# Design review: a nanobody against a bacterial MoaD/ThiS family protein

The target is a bacterial protein of the MoaD/ThiS family, whose members are typically small sulfur carriers. The sequence used may be one domain of a longer protein.

Target sequence: MNDTVDQTVEVKVELFGRARIAADRREVTVVVPNRAGARDVAAALLESCPELEGLAVLEDGSGLLESYTLNLNGTTFIGESPVPIEPGDTLLLFSSQAGG

The binder is a nanobody, a single antibody domain with three variable loops (CDR1 to CDR3) on a conserved framework. Both chains are numbered sequentially as shown.

Starting binder sequence: QVQLQESGGGLVQAGGSLRLSCAASGSISSIDLVGWYRQAPGKEREFVAAITGSGILIYADSVKGRFTISRDNAKNTVYLQMNSLKPEDTAVYYCAVDLASSKPGMYWGQGTQVTVSS

In silico complex, binder last:
Amino acid sequence: MNDTVDQTVEVKVELFGRARIAADRREVTVVVPNRAGARDVAAALLESCPELEGLAVLEDGSGLLESYTLNLNGTTFIGESPVPIEPGDTLLLFSSQAGG
Amino acid sequence: QVQLQESGGGLVQAGGSLRLSCAASGSISSIDLVGWYRQAPGKEREFVAAITGSGILIYADSVKGRFTISRDNAKNTVYLQMNSLKPEDTAVYYCAVDLASSKPGMYWGQGTQVTVSS
Repeated sequence: MNDTVDQTVEVKVELFGRARIAADRREVTVVVPNRAGARDVAAALLESCPELEGLAVLEDGSGLLESYTLNLNGTTFIGESPVPIEPGDTLLLFSSQAGG
Repeated sequence: QVQLQESGGGLVQAGGSLRLSCAASGSISSIDLVGWYRQAPGKEREFVAAITGSGILIYADSVKGRFTISRDNAKNTVYLQMNSLKPEDTAVYYCAVDLASSKPGMYWGQGTQVTVSS
């Protein structure tokens, strides 16, 4: 149970659709663990951009609404299993279904 | 305001190729994301591929390596080149656009049927 103190990384999150409108910006920089899952990114988003609460991010910050998807660099969908995040990476937050 | 017209669907045997086109008309000042979704019978609509306004390409894992999305800004047209088609690719394919200034969410085309026979 000895925690390796996870390193953190600043990463850009590009916002699309209603998330972009609610945040009033196309992107936000968040701080996440250098291995992060969707829950980590959701919590960081809520901290940096509380306007996303109840929209793209669940009200308690525990994850993304089911209709939203998180992708790393256009190559990797981020779910519950953490993936490596490196400086210079881009996360993309967009709707995964119609209806928006 | 914006209308999307898909074309290029059809019947093709497994292993074959199709190229879908989506022509956009109307007032299109800025596109944050343009892409393709598909819906097979009895299933929810699912993401296939997209291009962001900054040029990042995104593919669903099930199509990565087989499908290529591209766009021709001069023609306001986006393409989906589908190679190595499988029966599980059978679906209605929808073009979709997320405009930078739009509040109503995504604009959708009418869909084009792709049927892949085994």

Every structure here is a model, and every verdict on binding is a prediction computed from the modelled interface, not a measurement.

In the starting model, the binder sat across a target surface that was part greasy and part basic. In CDR1, D32 formed salt bridges with the target's R20 and R26 and packed on its F16, which L33 also touched. In CDR2, T52 lay on F16, I56 on L92, and I58 on F77, L92 and F94. In CDR3, the D98 side chain hydrogen-bonded to the backbone of G17, while the backbones of L99 and A100 bonded to R20. The framework took part too. Y37 and K64 used their side chains to reach the backbones of S95 and T75, E44 bonded to Q97, F47 packed on F77 and F94, and R45 and W108 packed on A98.

Each trial below was built on the baseline, meaning the best design up to that point.

## Trial 1: D32F

Carrying D32F, the binder was predicted to bind better than the baseline, and it became the new one. D32, in CDR1, had packed on the target's F16 and R20 and paired its negative charge with R20 and R26. F32 gave up both salt bridges but packed on all three residues. Elsewhere, the binder's D98 gained contact with F16, and Y37 lost its packing on Q97. A likely reason is that a large aromatic ring can cover both the phenylalanine and the long arginine side chains, which here seemed to outweigh the lost charge pairs.

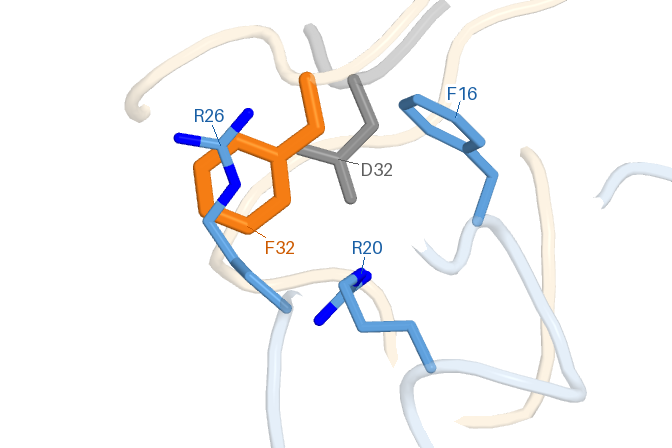
D32F in close-up, with the old side chain gray, the new one orange and target residues F16, R20 and R26 blue. Only one of the repeated predictions is pictured each time, with dashes for its possible hydrogen bonds; the text follows the consensus of the predictions, so the two can differ.

## Trial 2: L33Y/G105Y

As a result of L33Y/G105Y, predicted affinity decreased, and the baseline was kept. In CDR1, Y33 packed on the target's F16 and F94, just as L33 had. In CDR3, G105 had made only slight contact with G17, R18 and I21, whereas Y105 packed firmly on all three. The binder's I58 lost its hold on L92. The new contacts at 105 therefore came with no predicted benefit, perhaps because a bulky side chain fitted poorly there. With two mutations made together, the blame cannot be assigned to either.

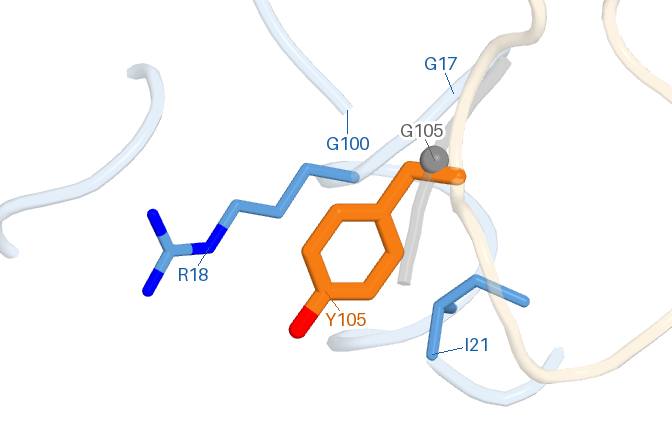
G105Y in close-up, with target residues G17, R18, I21 and G100.

## Trial 3: K103Y/P104V

Here K103Y/P104V was examined. Binding to the target was predicted to be enhanced by it, and the double mutant became the baseline. Both residues are in CDR3. K103 had only grazed the target's I21, and Y103 did the same. The backbone of P104 had hydrogen-bonded to R18, and V104 replaced that bond with light contact to R18 and I21. On paper that is a loss, so the contacts do not explain the gain, and the pair does not show which mutation mattered.

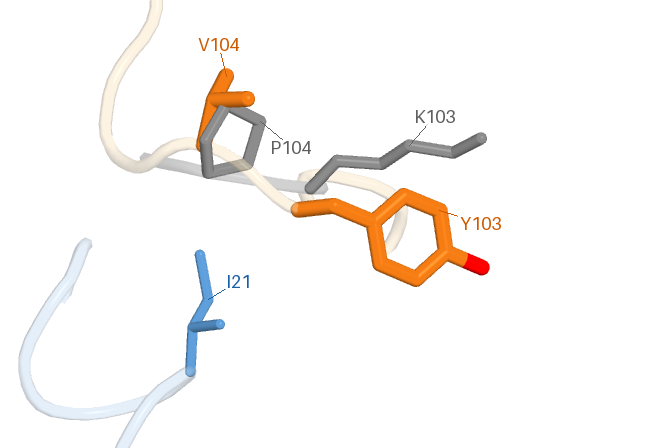
P104V and K103Y in close-up, with target residue I21.

## Trial 4: Y59L

Carrying Y59L, the binder was predicted to bind like the baseline, which stayed in place. Y59 lies at the end of CDR2 and had only slight contact with the target's F77. L59 touched F77 just as lightly and brushed G74 as well. Exchanging an aromatic side chain for a smaller greasy one probably mattered little because the position contributed so little to begin with.

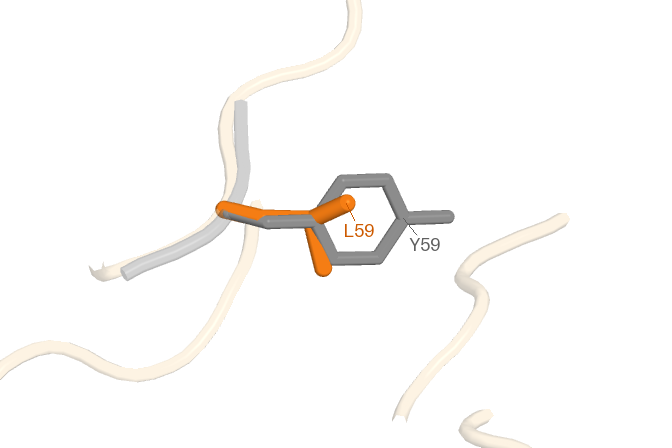
Y59L in close-up, with no target residue near enough to be drawn.

## Trial 5: G105V

As a result of G105V, predicted affinity decreased sharply, and the mutation was not carried forward. G105, in CDR3, had made slight contact with the target's G17, R18 and I21. V105 packed on G17 and R18. The binder's I56 also gained contact with T90, while R45 lost its packing on A98. Glycine has no side chain, so the likeliest reading is that even a modest branched one was too much for this spot, despite the added contact.

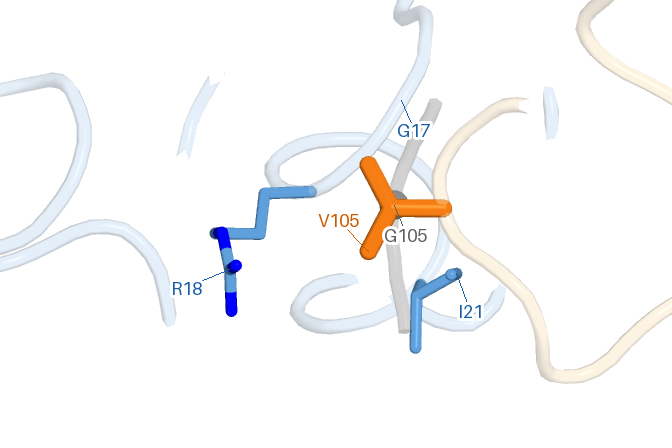
G105V in close-up, with target residues G17, R18 and I21.

## Trial 6: D98N

Here D98N was examined. Binding to the target was predicted to be strongly diminished by it, so D98 was retained. In the baseline, this CDR3 side chain hydrogen-bonded to the backbone of the target's G17, formed a salt bridge with R20 and packed on F16. Asparagine is close to aspartate in size but carries no charge, so it cannot form that salt bridge. This probably accounts for much of the drop. The model gave no reliable placement for the variant, so N98's own contacts cannot be read.

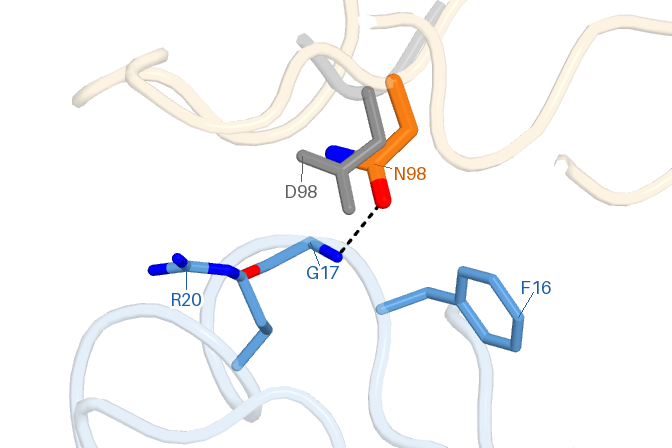
D98N in close-up, with target residues F16, G17 and R20.

## Trial 7: I58V/G105K

Carrying I58V/G105K, the binder was predicted to bind worse than the baseline, which was left unchanged. In CDR2, I58 had packed on the target's F77, L92 and F94. The shorter V58 kept F77 and F94, lost L92 and picked up N71. In CDR3, K105 packed on R18, where G105 had made only slight contact. T52 gained L92 and I56 gained T90, but F32 lost F16 and E44 lost its hydrogen bond to Q97. Placing a positive lysine against a positive arginine may have been unfavorable, though the trial does not separate the two mutations.

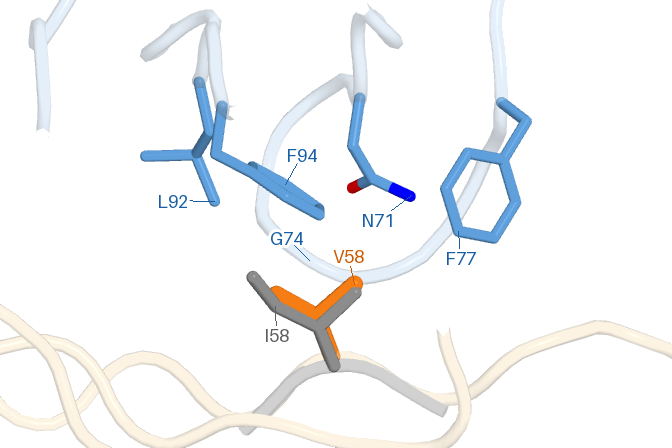
I58V in close-up, with target residues N71, G74, F77, L92 and F94.

## Trial 8: L33F

As a result of L33F, predicted affinity increased, and the mutant became the baseline. L33, in CDR1, had packed on the target's F16. F33 packed on both F16 and F94. The binder's D98 also gained contact with G17, while Y37 lost its packing on S96. The larger aromatic side chain probably suited a spot bordered by two target phenylalanines.

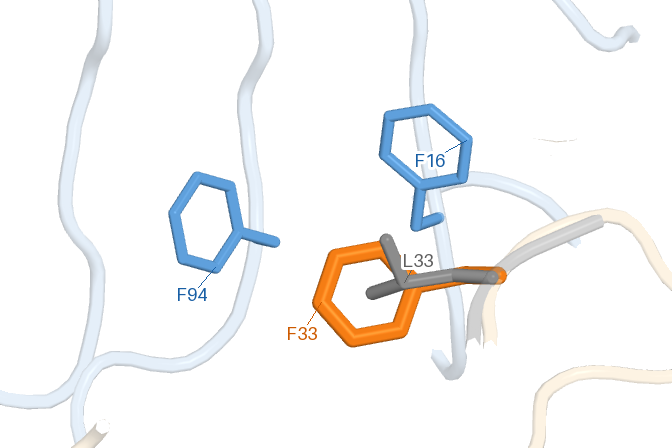
L33F in close-up, with target residues F16 and F94.

## Trial 9: Y103R

Here Y103R was examined. Binding to the target was predicted to be unaffected by it, and Y103 was kept. This CDR3 residue had only grazed the target's I21, and R103 did likewise. An aromatic side chain and a charged one gave the same result, which suggests that the position sits at the margin of the interface.

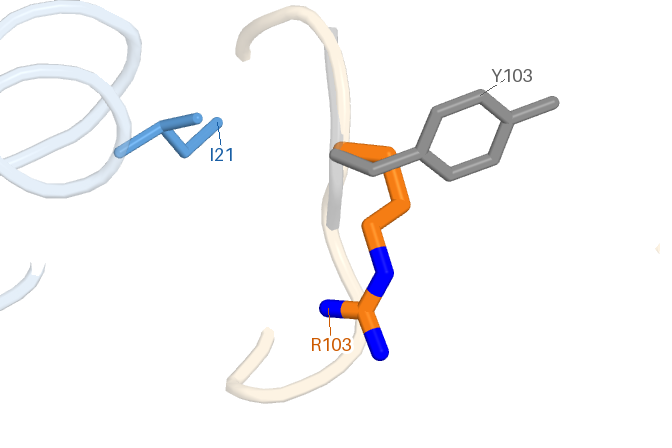
Y103R in close-up, with target residue I21.

## Trial 10: L57T

Carrying L57T, the binder was predicted to bind about as well as the baseline, which did not change. L57, in CDR2, had made slight contact with the target's G74, and so did T57. The neighboring I58 lost its packing on L92, without a visible cost in the prediction. Since residue 57 hardly met the target, a smaller, more polar side chain probably had little to disturb.

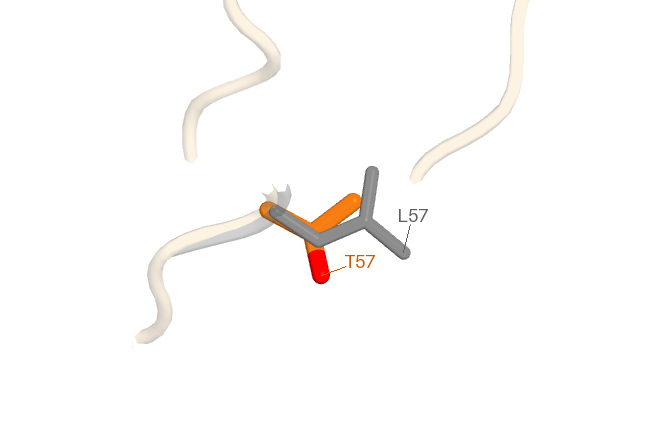
L57T in close-up, with no target residue near enough to be drawn.

## Trial 11: Y59M

As a result of Y59M, predicted affinity held, and the baseline stood. Y59 had made only faint contact with the target's F77, and the flexible, greasy M59 did no more. As with leucine at this CDR2 position, the swap changed little that the target could feel.

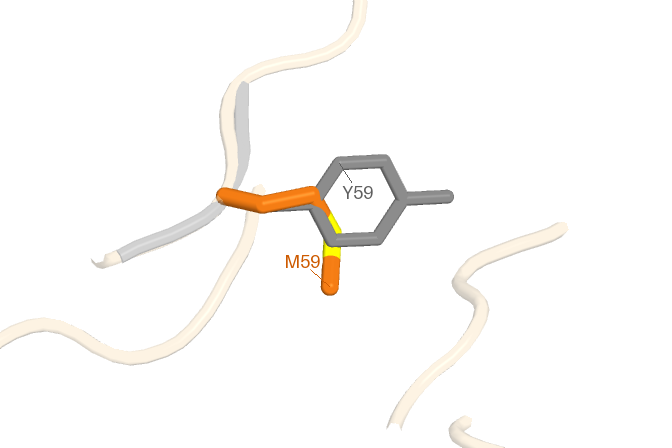
Y59M in close-up, with no target residue near enough to be drawn.

## Trial 12: D98K

Here D98K was examined. Binding to the target was predicted to be greatly diminished by it, and D98 stayed. In the baseline, D98 packed on the target's F16 and G17, hydrogen-bonded to the G17 backbone and formed a salt bridge with R20. Lysine reverses the charge, which would be expected to turn attraction to R20 into repulsion. Again the model offered no dependable pose, so K98's actual contacts remain unknown.

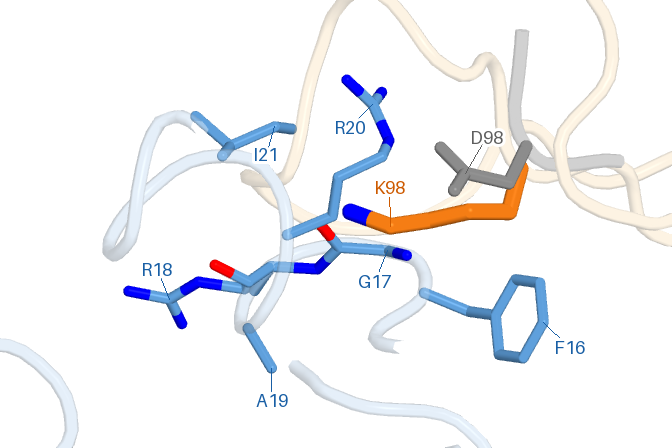
D98K in close-up, laid onto the earlier design's pose, with target residues F16, G17, R18, A19, R20 and I21.

## Trial 13: G55D/Y59L

Carrying G55D/Y59L, the binder was predicted to perform like the baseline, and neither mutation was carried forward. Both positions are in CDR2. Residue 55 had no steady contact with the target as either glycine or aspartate, and residue 59 only skimmed F77 before and after. The binder's I58 lost its packing on L92. The added negative charge at 55 probably sat too far from the target to matter.

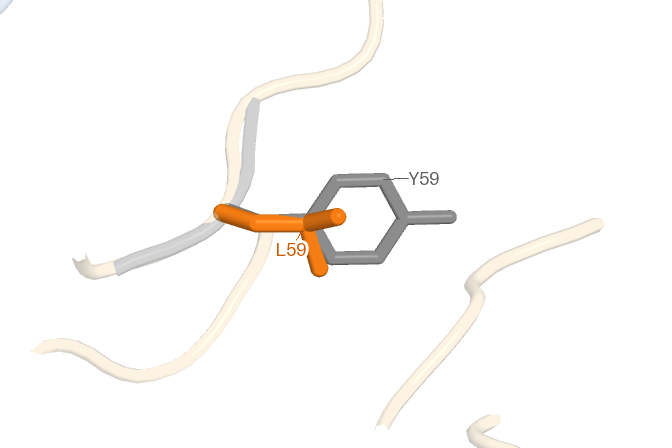
Y59L in close-up, with no target residue near enough to be drawn.

## Trial 14: G105L

As a result of G105L, predicted affinity fell steeply, and G105 remained in the baseline. The glycine had made slight contact with the target's R18 and I21. L105 packed on R18, but the binder's D98 lost its packing on G17. As with valine, a greasy side chain gained contact here while the predicted binding suffered, which fits a site with little room for bulk.

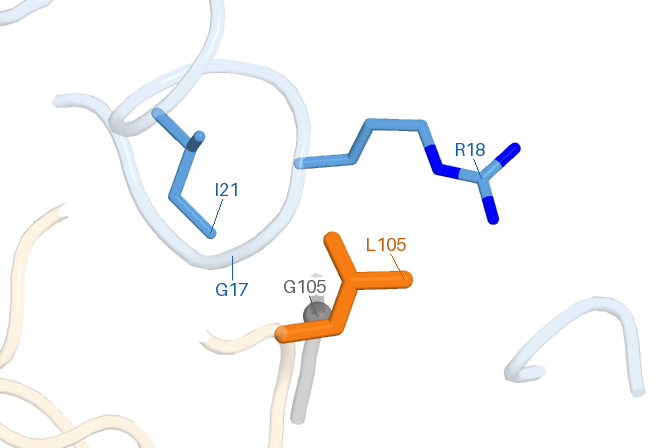
G105L in close-up, with target residues G17, R18 and I21.

## Trial 15: F32D

Here F32D was examined. Binding to the target was predicted to be diminished by it, so F32 stayed. This restored the original CDR1 residue in the improved background. F32 had packed on the target's R20 and R26. D32 packed on F16 and regained salt bridges with both arginines, and the backbones of A100 and S102 gained hydrogen bonds to R20. Against that, E44 lost its bond to Q97, and F47 lost its backbone pairing with S96. The result agrees with trial 1: broad aromatic contact with the arginines seemed worth more than the charge pairs.

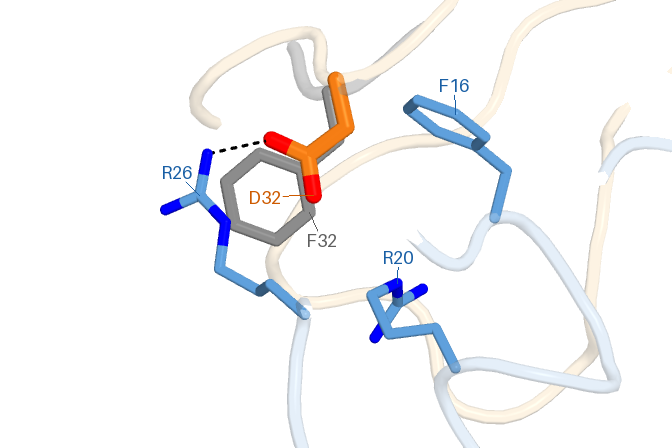
F32D in close-up, with target residues F16, R20 and R26.

## Trial 16: L57E

Carrying L57E, the binder was predicted to bind no differently from the baseline, which was retained. Both L57 and E57 made only slight contact with the target's G74. Y37 gained packing on S96 and I58 gained N71, with no predicted benefit. Even a negative charge made no difference at this CDR2 position, probably because the side chain had so little contact with the target.

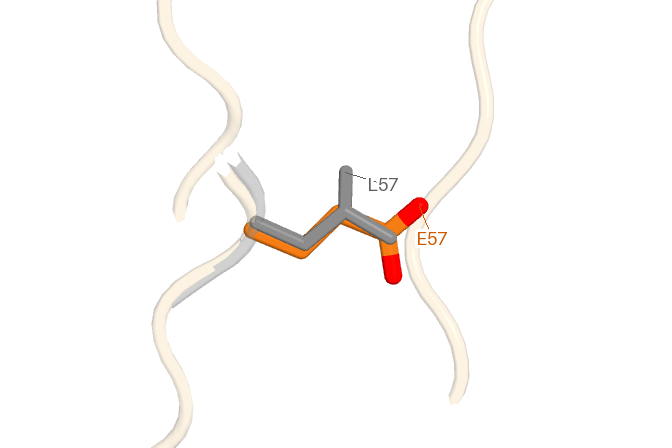
L57E in close-up, with no target residue near enough to be drawn.

## Trial 17: V104I

As a result of V104I, predicted affinity was unchanged, and V104 was kept. In CDR3, V104 had lightly touched the target's R18 and I21, and I104 did the same. The slightly larger greasy side chain found no firmer contact, which probably explains the level result.

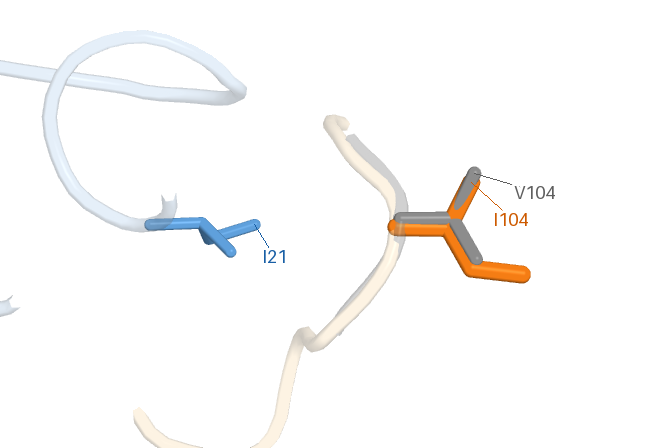
V104I in close-up, with target residue I21.

## Trial 18: V104A

Here V104A was examined. Binding to the target was predicted to be unaffected by it, and the baseline stood. V104's light contacts with the target's R18 and I21 gave way to a hydrogen bond from the A104 backbone to R18. That is the bond P104 had made before trial 3, and its return brought no predicted gain. Side-chain size at 104 seemed to matter little among valine, isoleucine and alanine.

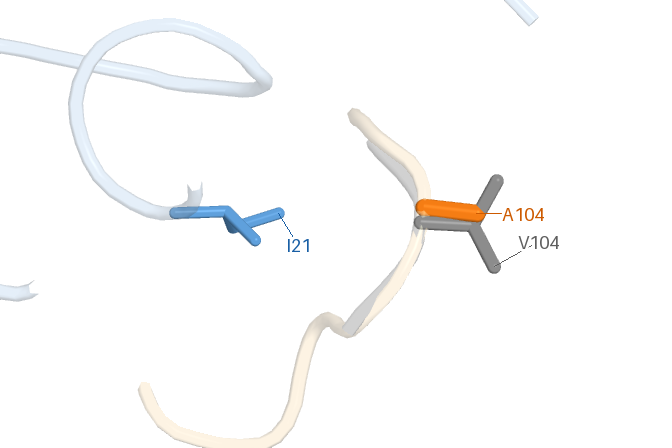
V104A in close-up, with target residue I21.

## The final design

The best design overall was the one reached in trial 8, carrying D32F, L33F, K103Y and P104V. It was predicted to bind far better than the starting nanobody.

Final binder sequence: QVQLQESGGGLVQAGGSLRLSCAASGSISSIFFVGWYRQAPGKEREFVAAITGSGILIYADSVKGRFTISRDNAKNTVYLQMNSLKPEDTAVYYCAVDLASSYVGMYWGQGTQVTVSS

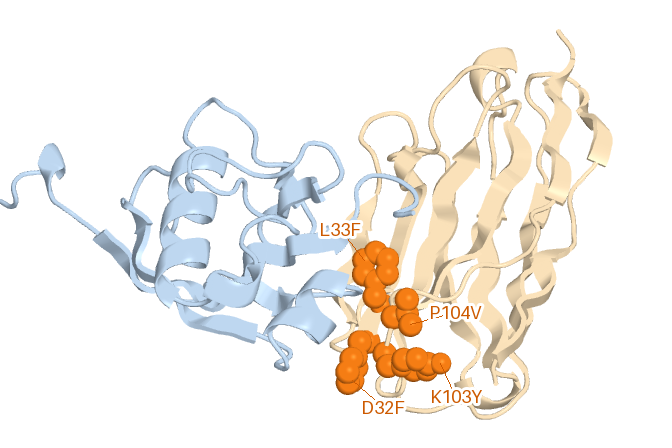
The whole final complex, with the target pale blue, the binder pale orange and the side chains that differ from the start shown as orange spheres.

## What this target wants from a binder

The predictions favor aromatic side chains in CDR1. Phenylalanine at 32 packs on the target's R20 and R26, and it outranked aspartate in both backgrounds tested. Phenylalanine at 33 packs on F16 and F94 and outranked leucine. Tyrosine at 33 was tried only alongside G105Y, so its own effect is unknown.

They strongly favor aspartate at 98, where a compact negative side chain can pair with R20 and bond to the G17 backbone. Both removing and reversing its charge carried a large predicted cost.

They also favor glycine at 105. Valine and leucine were each far worse alone, and tyrosine and lysine appeared only in losing pairs. More contact at this position did not mean better predicted binding.

In CDR2, I58 covers the greasy patch of F77, L92 and F94. Isoleucine is a sensible choice to keep, but valine was tested only together with G105K, and losing the L92 contact did not always lower the prediction.

Positions 57, 59 and 103 tolerated varied side chains, as did 55 in its one paired test, so they offer little leverage. At 104, valine, isoleucine and alanine ranked alike. Replacing proline there helped only in company with K103Y, so the source of that gain is still open. The framework contacts from Y37, E44, R45, F47, K64 and W108 were never mutated, and keeping them is the cautious choice.